Fitting an antibody to a Corynebacterium M23 peptidase domain

How can an antibody cover exposed nonpolar side chains while also satisfying the charged and polar groups around them? That is the problem at this site on a peptidase M23 domain-containing protein from Corynebacterium. All structures and outcomes here are computed, and none is measured.

Target: MEHAKPVPGDVVTPYDPPAQRWLPGHRGVDLAAPIGSAVRASGDGVVHFAGMVAGTPTVSVMHADGIRTTYQPVRWSVRRGDRVRRGDVIGTLEAGQDPGLHWGALRGRDYLNPLDLLWLRPIVLKPVE

Starting antibody: VH: EVQLQQSGAELVRPGSSVKISCKGSGYSFTKSEINWVKQRPGQGLEWIGQIMLKYGFENYNGKFKGKATLTADKSSSTAYMQLSSLTSEDSAVYFCASEEYKKDKIKAFWGQGTSVTVSS VL: DIVLTQSPASLTVSLGQRATISCRASESLDFEDLGLFHWYQQKPGQPPKLLIYRASNLSSGIPARFSGSGSRTDFTLTINPVEADDVATYYCQQIYSVNKTFGGGTKLEIK

Predicted starting complex, target first:
């Protein structure tokens, strides 16, 4: 399952999961991008959610390997159930409490570092030559 | 101290339009979501749509696309709903409701309702 | 559209007893660990009042005898003990989809 960054910008807030489930932390990464930037699905999948979560416009995509990715704050241009390919526009970046795009990854209830999706290619190459 | 004040009752003819106002006070209007809800006499609640002032876009129940138009004036802290091509099916009480998020908590406020009667 | 089925449609209980109101959704309302689902109370001639947000969180100013539980497709509002002030119609609402549908309502009356 191949993933790419949903926006081209660098990580501005790294993945920093809490030591305990109830503690504060960062359960995804924040990527630099201007307000109004196109936000793209990081991988092939089906739009799992497009709506408001606690006042924040949010998109989520379910991937065939059971990973769900989440994109906030995103003024969605897709609907739940839409099929998307990696790189398809799913919306535009809105102003949030923090600058940039929050990009998250889940398997079931377990948060993952979404940057690991860029490197998970056992045997399959995208090496620096 | 937080209030949503709606405009008064409307008696209107079939085929006309009406514009209902919802003025917010005592809170951060421009960071809120304004939802509109219809209730016919003796019946349940029906969501019409929302305008998300923080983000500047609207969503509608598909049943109300073409019927309802949601707008707002941030400078006067007032949201509006226009209903067009009125029929007797539009006779109802219409509520505006605001949700404000602070951290993970929700504050919710409802207007008093605006009665619209479409006389045939 | 997500359909919400409330049961029962009406409920008569004695003062001091427990009232239980159910709401079933046609599809899961969970976003990650959050149930995107609310409970409202409405008395005649009044606007609805938010009781429970996101399935189980008590709204500000609501007495602790109200509680919400459930996840995915099955949600429950519990009133224990029922007091005279609780005579009202209760509505569930899902906020998972763009079209935020309500349940049909449950009318609570006191014997």
């Amino acid at each position: 399952m191949e993933h790419a960054k949903p926006v081209p910008g660098d990580v501005v807030t790294p993945y920093d999961p809490p030591a305990q489930r109830w503690l504060p932390g960062h359960r995804g990464v924040d990527l630099a991008a201007p307000i109004g930037s196109a936000v793209r699905a990081s991988g092939d999948g089906v739009v799992h959610f497009a709506g408001m979560v606690a006042g924040t416009p949010t998109v989520s995509v379910m991937h065939a390997d059971g990973i769900r990715t989440t994109y906030q704050p995103v003024r969605w241009s897709v609907r739940r159930g839409d099929r998307v390919r990696r790189g398809d526009v799913i919306g535009t970046l809105e102003a949030g409490q923090d600058p940039g795009l929050h990009w998250g990854a889940l398997r079931g209830r377990d948060y993952l570092n979404p940057l690991d999706l860029l490197w998970l290619r056992p045997i399959v190459l995208k090496p620096v030559e | 101290e937080v209030q949503l004040q709606q405009s008064g009752a409307e008696l209107v003819r079939p085929g006309s339009s009406v514009k209902i106002s919802c003025k917010g006070s005592g809170y951060s209007f421009t960071k809120s979501e304004i939802n509109w809800v219809k209730q016919r006499p003796g019946q349940g609640l029906e969501w019409i749509g929302q305008i998300m002032l923080k983000y500047g876009f609207e969503n509608y129940n598909g049943k109300f696309k073409g019927k309802a138009t949601l707008t707002a004036d941030k400078s006067s802290s007032t949201a509006y709903m226009q209903l067009s091509s009125l029929t007797s099916e539009d006779s109802a009480v219409y509520f505006c409701a605001s949700e404000e998020y602070k951290k993970d908590k929700i504050k919710a406020f409802w207007g008093q309702g605006t009665s619209v009667t479409v006389s045939s | 559209d997500i359909v919400l089925t409330q049961s029962p449609a009406s409920l008569t209980v004695s003062l001091g007893q427990r009232a239980t109101i159910s709401c079933r959704a046609s599809e899961s309302l969970d976003f990650e660990d959050l149930g995107l689902f609310h409970w409202y109370q409405q008395k005649p001639g009044q606007p609805p009042k938010l009781l429970i947000y996101r399935a189980s969180n008590l709204s500000s100013g609501i007495p602790a005898r109200f509680s919400g539980s459930g996840s995915r497709t099955d949600f429950t509002l519990t009133i224990n003990p029922v007091e005279a002030d609780d005579v009202a119609t209760y509505y569930c609402q899902q906020i998972y989809s763009v079209n935020k549908t309500f349940g049909g309502g449950t009318k609570l009356e006191i014997k």

Numbering runs sequentially along each chain. Each mutant is made from and compared with the working design, the best so far.

1. Problem: What follows from heavy-chain Y55→R and G56→A with light-chain L36→K and R54→M? Solution: The set is predicted to be severely damaging and is dropped. Heavy-chain Y55 originally lies against target P57 and E94 and hydrogen-bonds to the G55 backbone, while light-chain L36 meets target F49. The other two positions only graze the target. Putting charges at packing positions may be costly, but the mutant has no reliable pose to inspect.

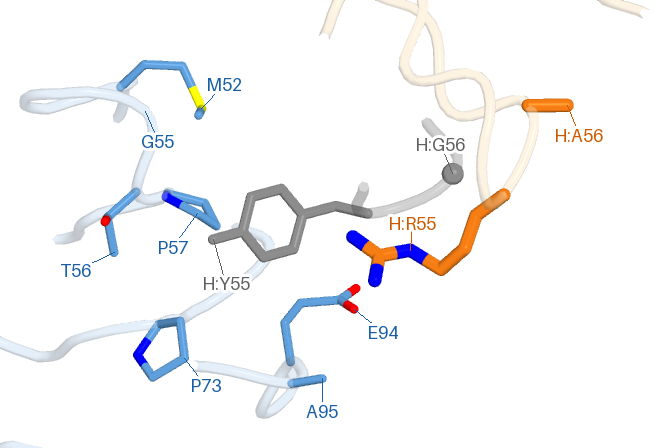
Heavy-chain Y55→R and G56→A are laid onto the earlier pose near target G55, P57 and E94, with old side chains gray, new ones orange and target residues blue. Here and below, any dashes link polar atoms that lie close in one sampled model; a bond that most other predictions lack is treated as absent in the text.

2. Problem: How do light-chain D33→V and L36→W fare? Solution: The modelled interaction gets much weaker, so neither is kept. Valine cannot reproduce the aspartate's salt bridge with target R109, and tryptophan may crowd target F49. Either could explain why no convincing pose emerges.

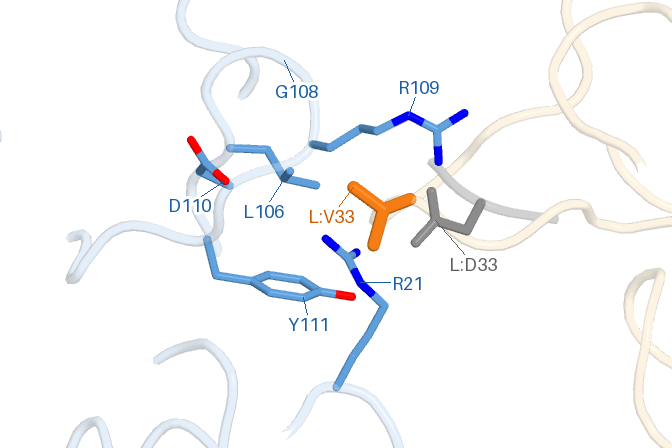
Light-chain D33→V is shown near target R21, R109 and Y111.

3. Problem: What if aromatic hydroxyls are rearranged through heavy-chain Y55→F and F57→Y and light-chain F31→Y and Y96→F? Solution: This is predicted to impair binding greatly, leaving no dependable pose, and is discarded. Both tyrosines lose the hydroxyls available for bonding to the target backbone. New hydroxyls appear where heavy-chain F57 meets target R75 and where light-chain F31 nestles among target F49, V53 and T58. No single change can be blamed.

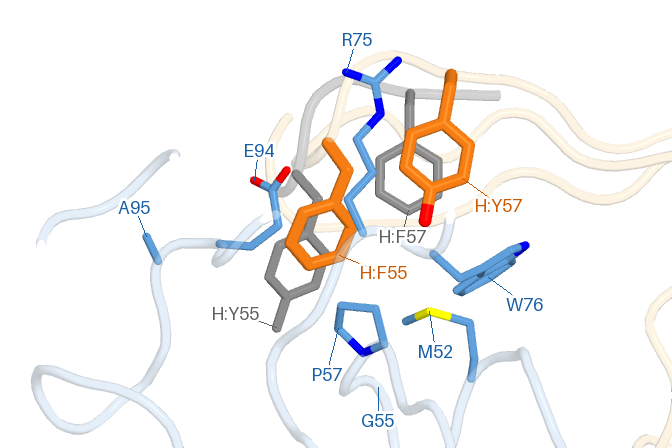
Heavy-chain Y55→F and F57→Y are shown with target G55, P57, R75 and E94.

4. Problem: What do light-chain F31→L, G35→L, I95→V and Y96→F do together? Solution: They are predicted to be tolerated, with no clear gain, so the working design stands. Light-chain L31 keeps target F49 but loses V53 and T58. Hydrogen bonds from light-chain position 96 to the target H48 backbone and from light-chain E32 to target T70 also vanish. The other two positions have little or no contact. These losses do not explain the level outcome.

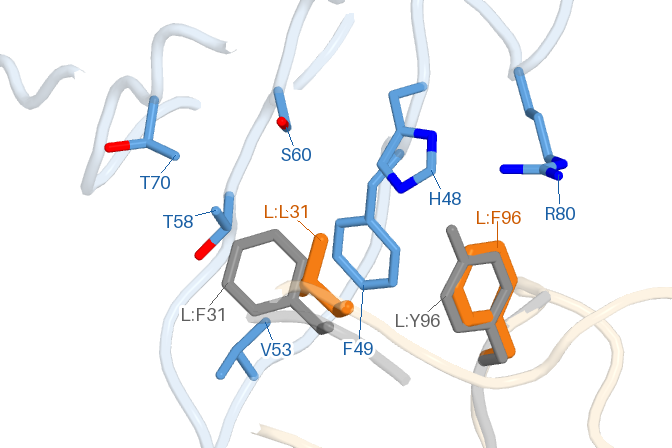
Light-chain F31→L and Y96→F are shown with target H48, F49, V53 and T58.

5. Problem: What is the effect of light-chain E32→D alone? Solution: It is predicted to be highly damaging and is rejected. The glutamate hydrogen-bonds to target T70 and Y111 and rests against L106, whereas the mutant finds no reliable pose. Aspartate keeps the charge but is one carbon shorter, so reach probably matters.

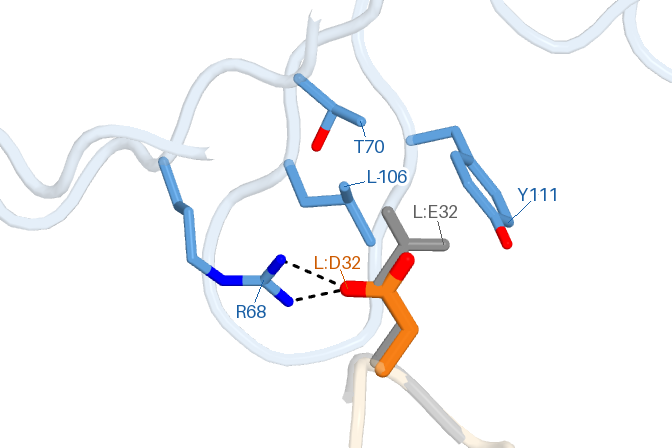
Light-chain E32→D is shown with target T70, L106 and Y111.

6. Problem: What comes of pairing heavy-chain G56→D with light-chain Y96→F? Solution: The pair is predicted to improve binding and enters the working design. Light-chain F96 still lies against target F49 and R80, without the bond to H48. Heavy-chain D56 only brushes target R75, though their opposite charges may help. Elsewhere, light-chain D33 gains a salt bridge with target R21, and heavy-chain Y55 loses its bond to target G55. Neither change can take sole credit.

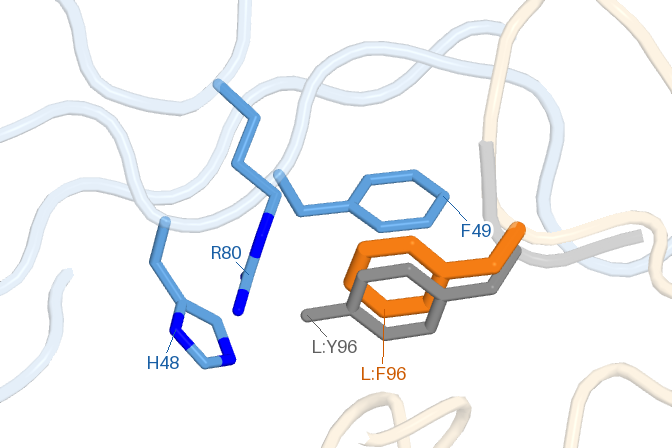
Light-chain Y96→F is shown with target H48, F49 and R80.

7. Problem: How does the interface respond to heavy-chain Y101→W? Solution: The modelled interaction gets stronger, and tryptophan is carried forward. Both rings lie on target A54 and G55. These small residues leave the loop backbone exposed, and the broader indole probably covers it better.

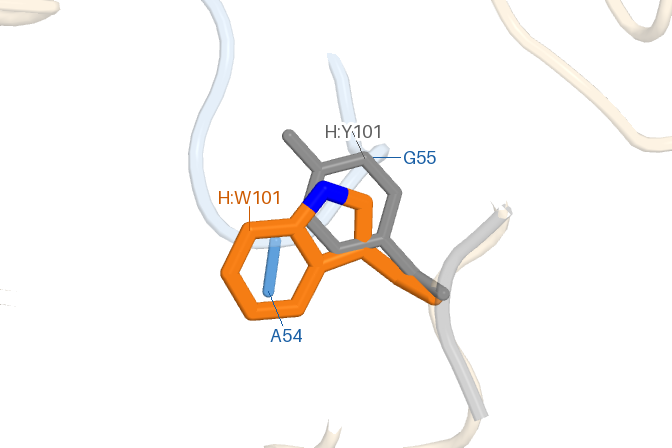
Heavy-chain Y101→W is shown with target A54 and G55.

8. Problem: What does heavy-chain F57→Y do by itself? Solution: It is predicted to impair binding, so phenylalanine stays. Either ring contacts target R75 and W76, which leaves the result unexplained by contacts. The hydroxyl may give up water without finding a partner.

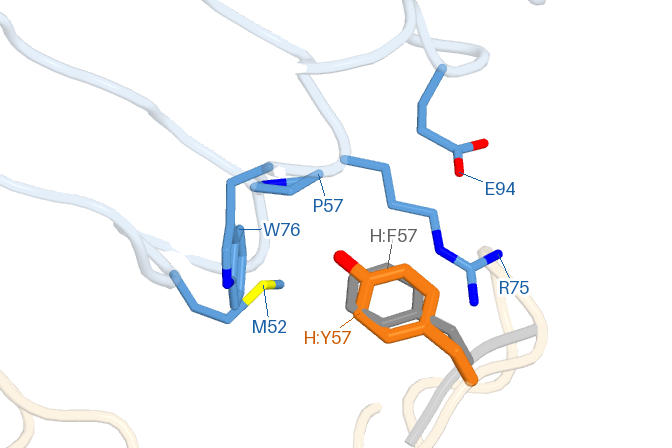
Heavy-chain F57→Y is shown near target R75 and W76.

9. Problem: What if heavy-chain F57→Y comes with light-chain D30→T, D33→E and L34→I? Solution: This mutant is predicted to be damaging and is set aside. Light-chain E33 forms a salt bridge with target R109, which the aspartate now scarcely reaches, and light-chain V98 gains contact with target W76. However, heavy-chain Y57 loses target W76, and light-chain E32 loses its bond to target Y111. Light-chain position 30 still grazes target H48, while position 34 slips away from V53. The added bridge apparently cannot offset the costs.

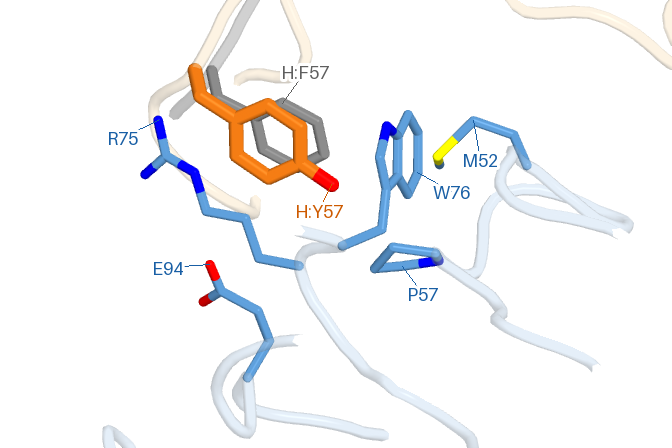
Heavy-chain F57→Y is shown with target P57, R75 and W76.

10. Problem: Where do heavy-chain I34→M, F57→M and K107→R with light-chain S97→D lead? Solution: The combination is predicted to be advantageous, and all four join the working design. Light-chain D97 makes a salt bridge with target R80, where serine had no steady contact. Flexible, nonpolar heavy-chain M57 retains target R75 and W76, and heavy-chain E33 now touches target M52. The other two changes make no lasting contact. The bridge is a plausible contributor, but is not tested alone.

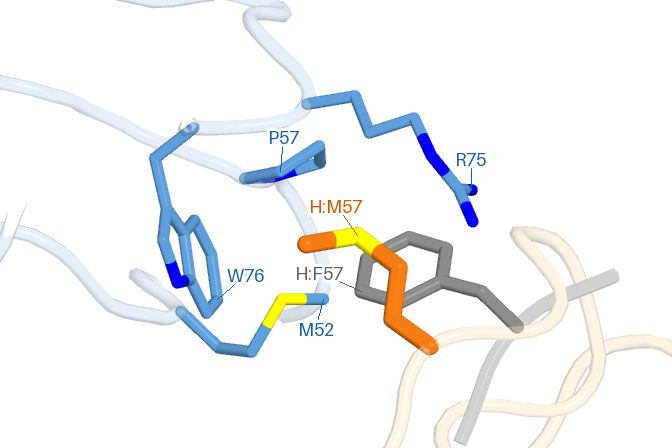
Heavy-chain F57→M is shown with target M52, R75 and W76.

11. Problem: What happens with light-chain L36→F? Solution: The modelled interaction gets weaker, and leucine remains. The ring adds target V53 to the existing F49 contact. Light-chain F31 gains target H48 and S60, and light-chain D33 bridges to target R109, but light-chain E32 loses its bond to target Y111. The extra bulk may shift the loop at a cost that outweighs the new contacts.

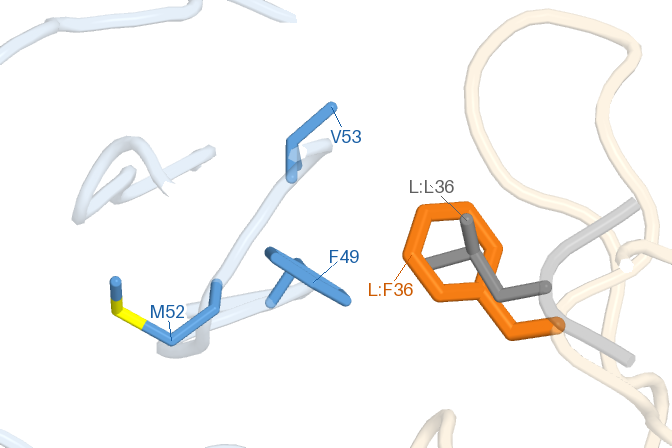
Light-chain L36→F is shown with target F49, M52 and V53.

12. Problem: How do heavy-chain E33→K, M52→V and M57→V fare with light-chain E32→H? Solution: Predicted binding is greatly impaired, no trustworthy pose emerges, and nothing is kept. Two heavy-chain contacts with target M52 are altered, one by charge reversal and one by shortening, and the side chain against target R75 and W76 also shrinks. Histidine replaces the carboxylate bonded to target T70 and Y111. That loss is a likely suspect given mutant 5, though any of the four could contribute.

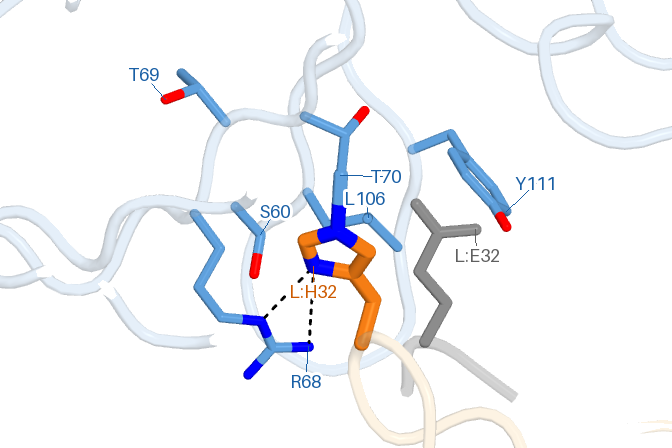
Light-chain E32→H is shown with target T70, L106 and Y111.

13. Problem: What about light-chain L36→Y? Solution: It is predicted to be severely damaging and is not adopted. Like phenylalanine, tyrosine reaches target V53 as well as F49, brings light-chain F31 against target H48 and S60, and costs light-chain E32 its bond to target Y111. Light-chain D33 touches target R109 without a salt bridge. A hydroxyl beside a nonpolar patch may add to the penalty of bulk.

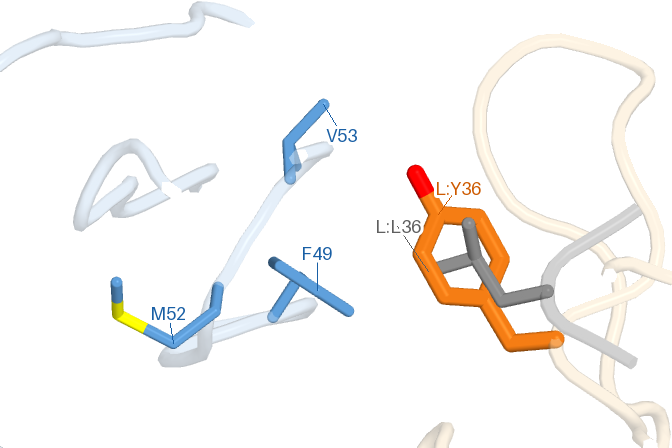
Light-chain L36→Y is shown with target F49, M52 and V53.

14. Problem: What results from exchanging side chains through light-chain F31→L and L36→F? Solution: The modelled interaction weakens, so the working design is unchanged. Both positions keep target F49, but light-chain position 31 gives up target V53 and T58 while position 36 picks up V53. Light-chain D30 gains a backbone hydrogen bond with target H48, and light-chain D33 bridges to target R109. Even so, shrinking one neighbor does not seem to compensate for enlarging the other.

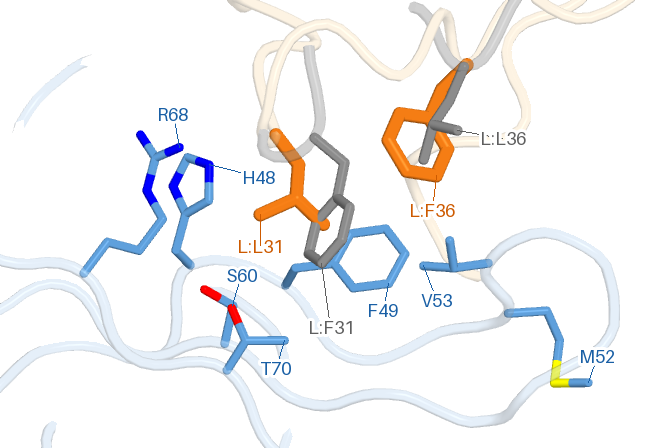
Light-chain F31→L and L36→F are shown with target H48, F49 and V53.

15. Problem: What does heavy-chain K103→Y do alongside light-chain F31→I, L34→A and F96→Y? Solution: The set is predicted to impair binding sharply and is dropped. Light-chain Y96 hydrogen-bonds to target H48 again, but light-chain I31 loses target T58, and light-chain A34 no longer brushes target V53. Heavy-chain position 103 still only skims target A54. Branched isoleucine may fit poorly, although these modest contact differences do not explain so large a decline.

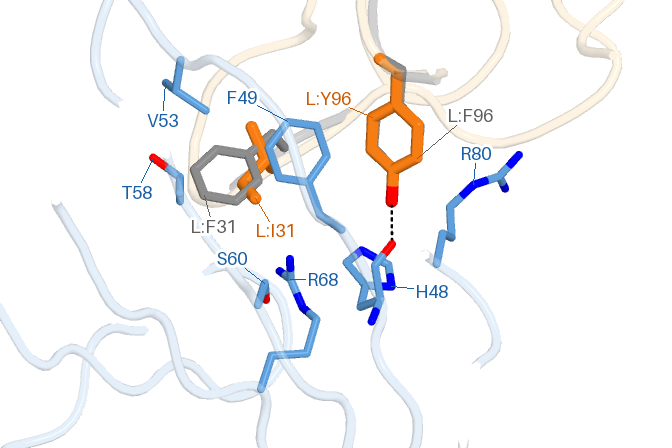
Light-chain F31→I and F96→Y are shown with target H48, F49, V53 and T58.

The best design overall is mutant 10, predicted to bind far better than the start, with a confidently modelled interface. It carries heavy-chain I34→M, G56→D, F57→M, Y101→W and K107→R, and light-chain Y96→F and S97→D.

Final antibody: VH: EVQLQQSGAELVRPGSSVKISCKGSGYSFTKSEMNWVKQRPGQGLEWIGQIMLKYDMENYNGKFKGKATLTADKSSSTAYMQLSSLTSEDSAVYFCASEEWKKDKIRAFWGQGTSVTVSS VL: DIVLTQSPASLTVSLGQRATISCRASESLDFEDLGLFHWYQQKPGQPPKLLIYRASNLSSGIPARFSGSGSRTDFTLTINPVEADDVATYYCQQIFDVNKTFGGGTKLEIK

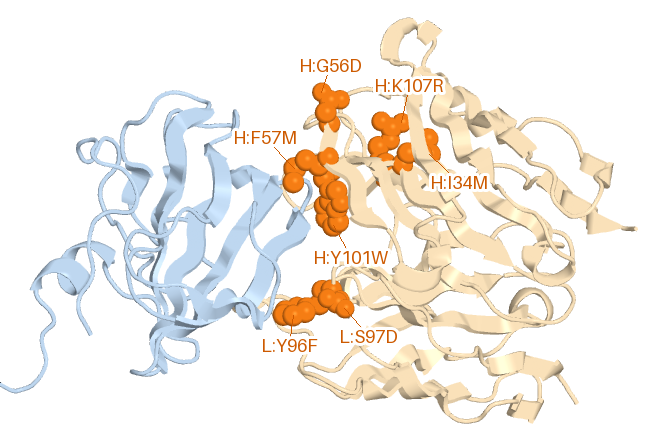
The final complex shows the target in pale blue, the antibody in pale orange and side chains that differ from the start as orange spheres.

What does this target want? The predictions favor nonpolar cover for target F49 from light-chain F31, L36 and F96, and a broad heavy-chain W101 over target A54 and G55. Heavy-chain M52 and Y55 meet target M52, while nonpolar heavy-chain M57 lies against target R75 and W76.

Around this packing, the predictions favor acids. Light-chain E32 has the length to reach target T70 and Y111, light-chain E27 and D97 pair with target R80, and light-chain D33 pairs with target R21. They disfavor shortening light-chain E32, putting an aromatic ring at light-chain position 36 and placing tyrosine at heavy-chain position 57, even when the mutant gains contacts.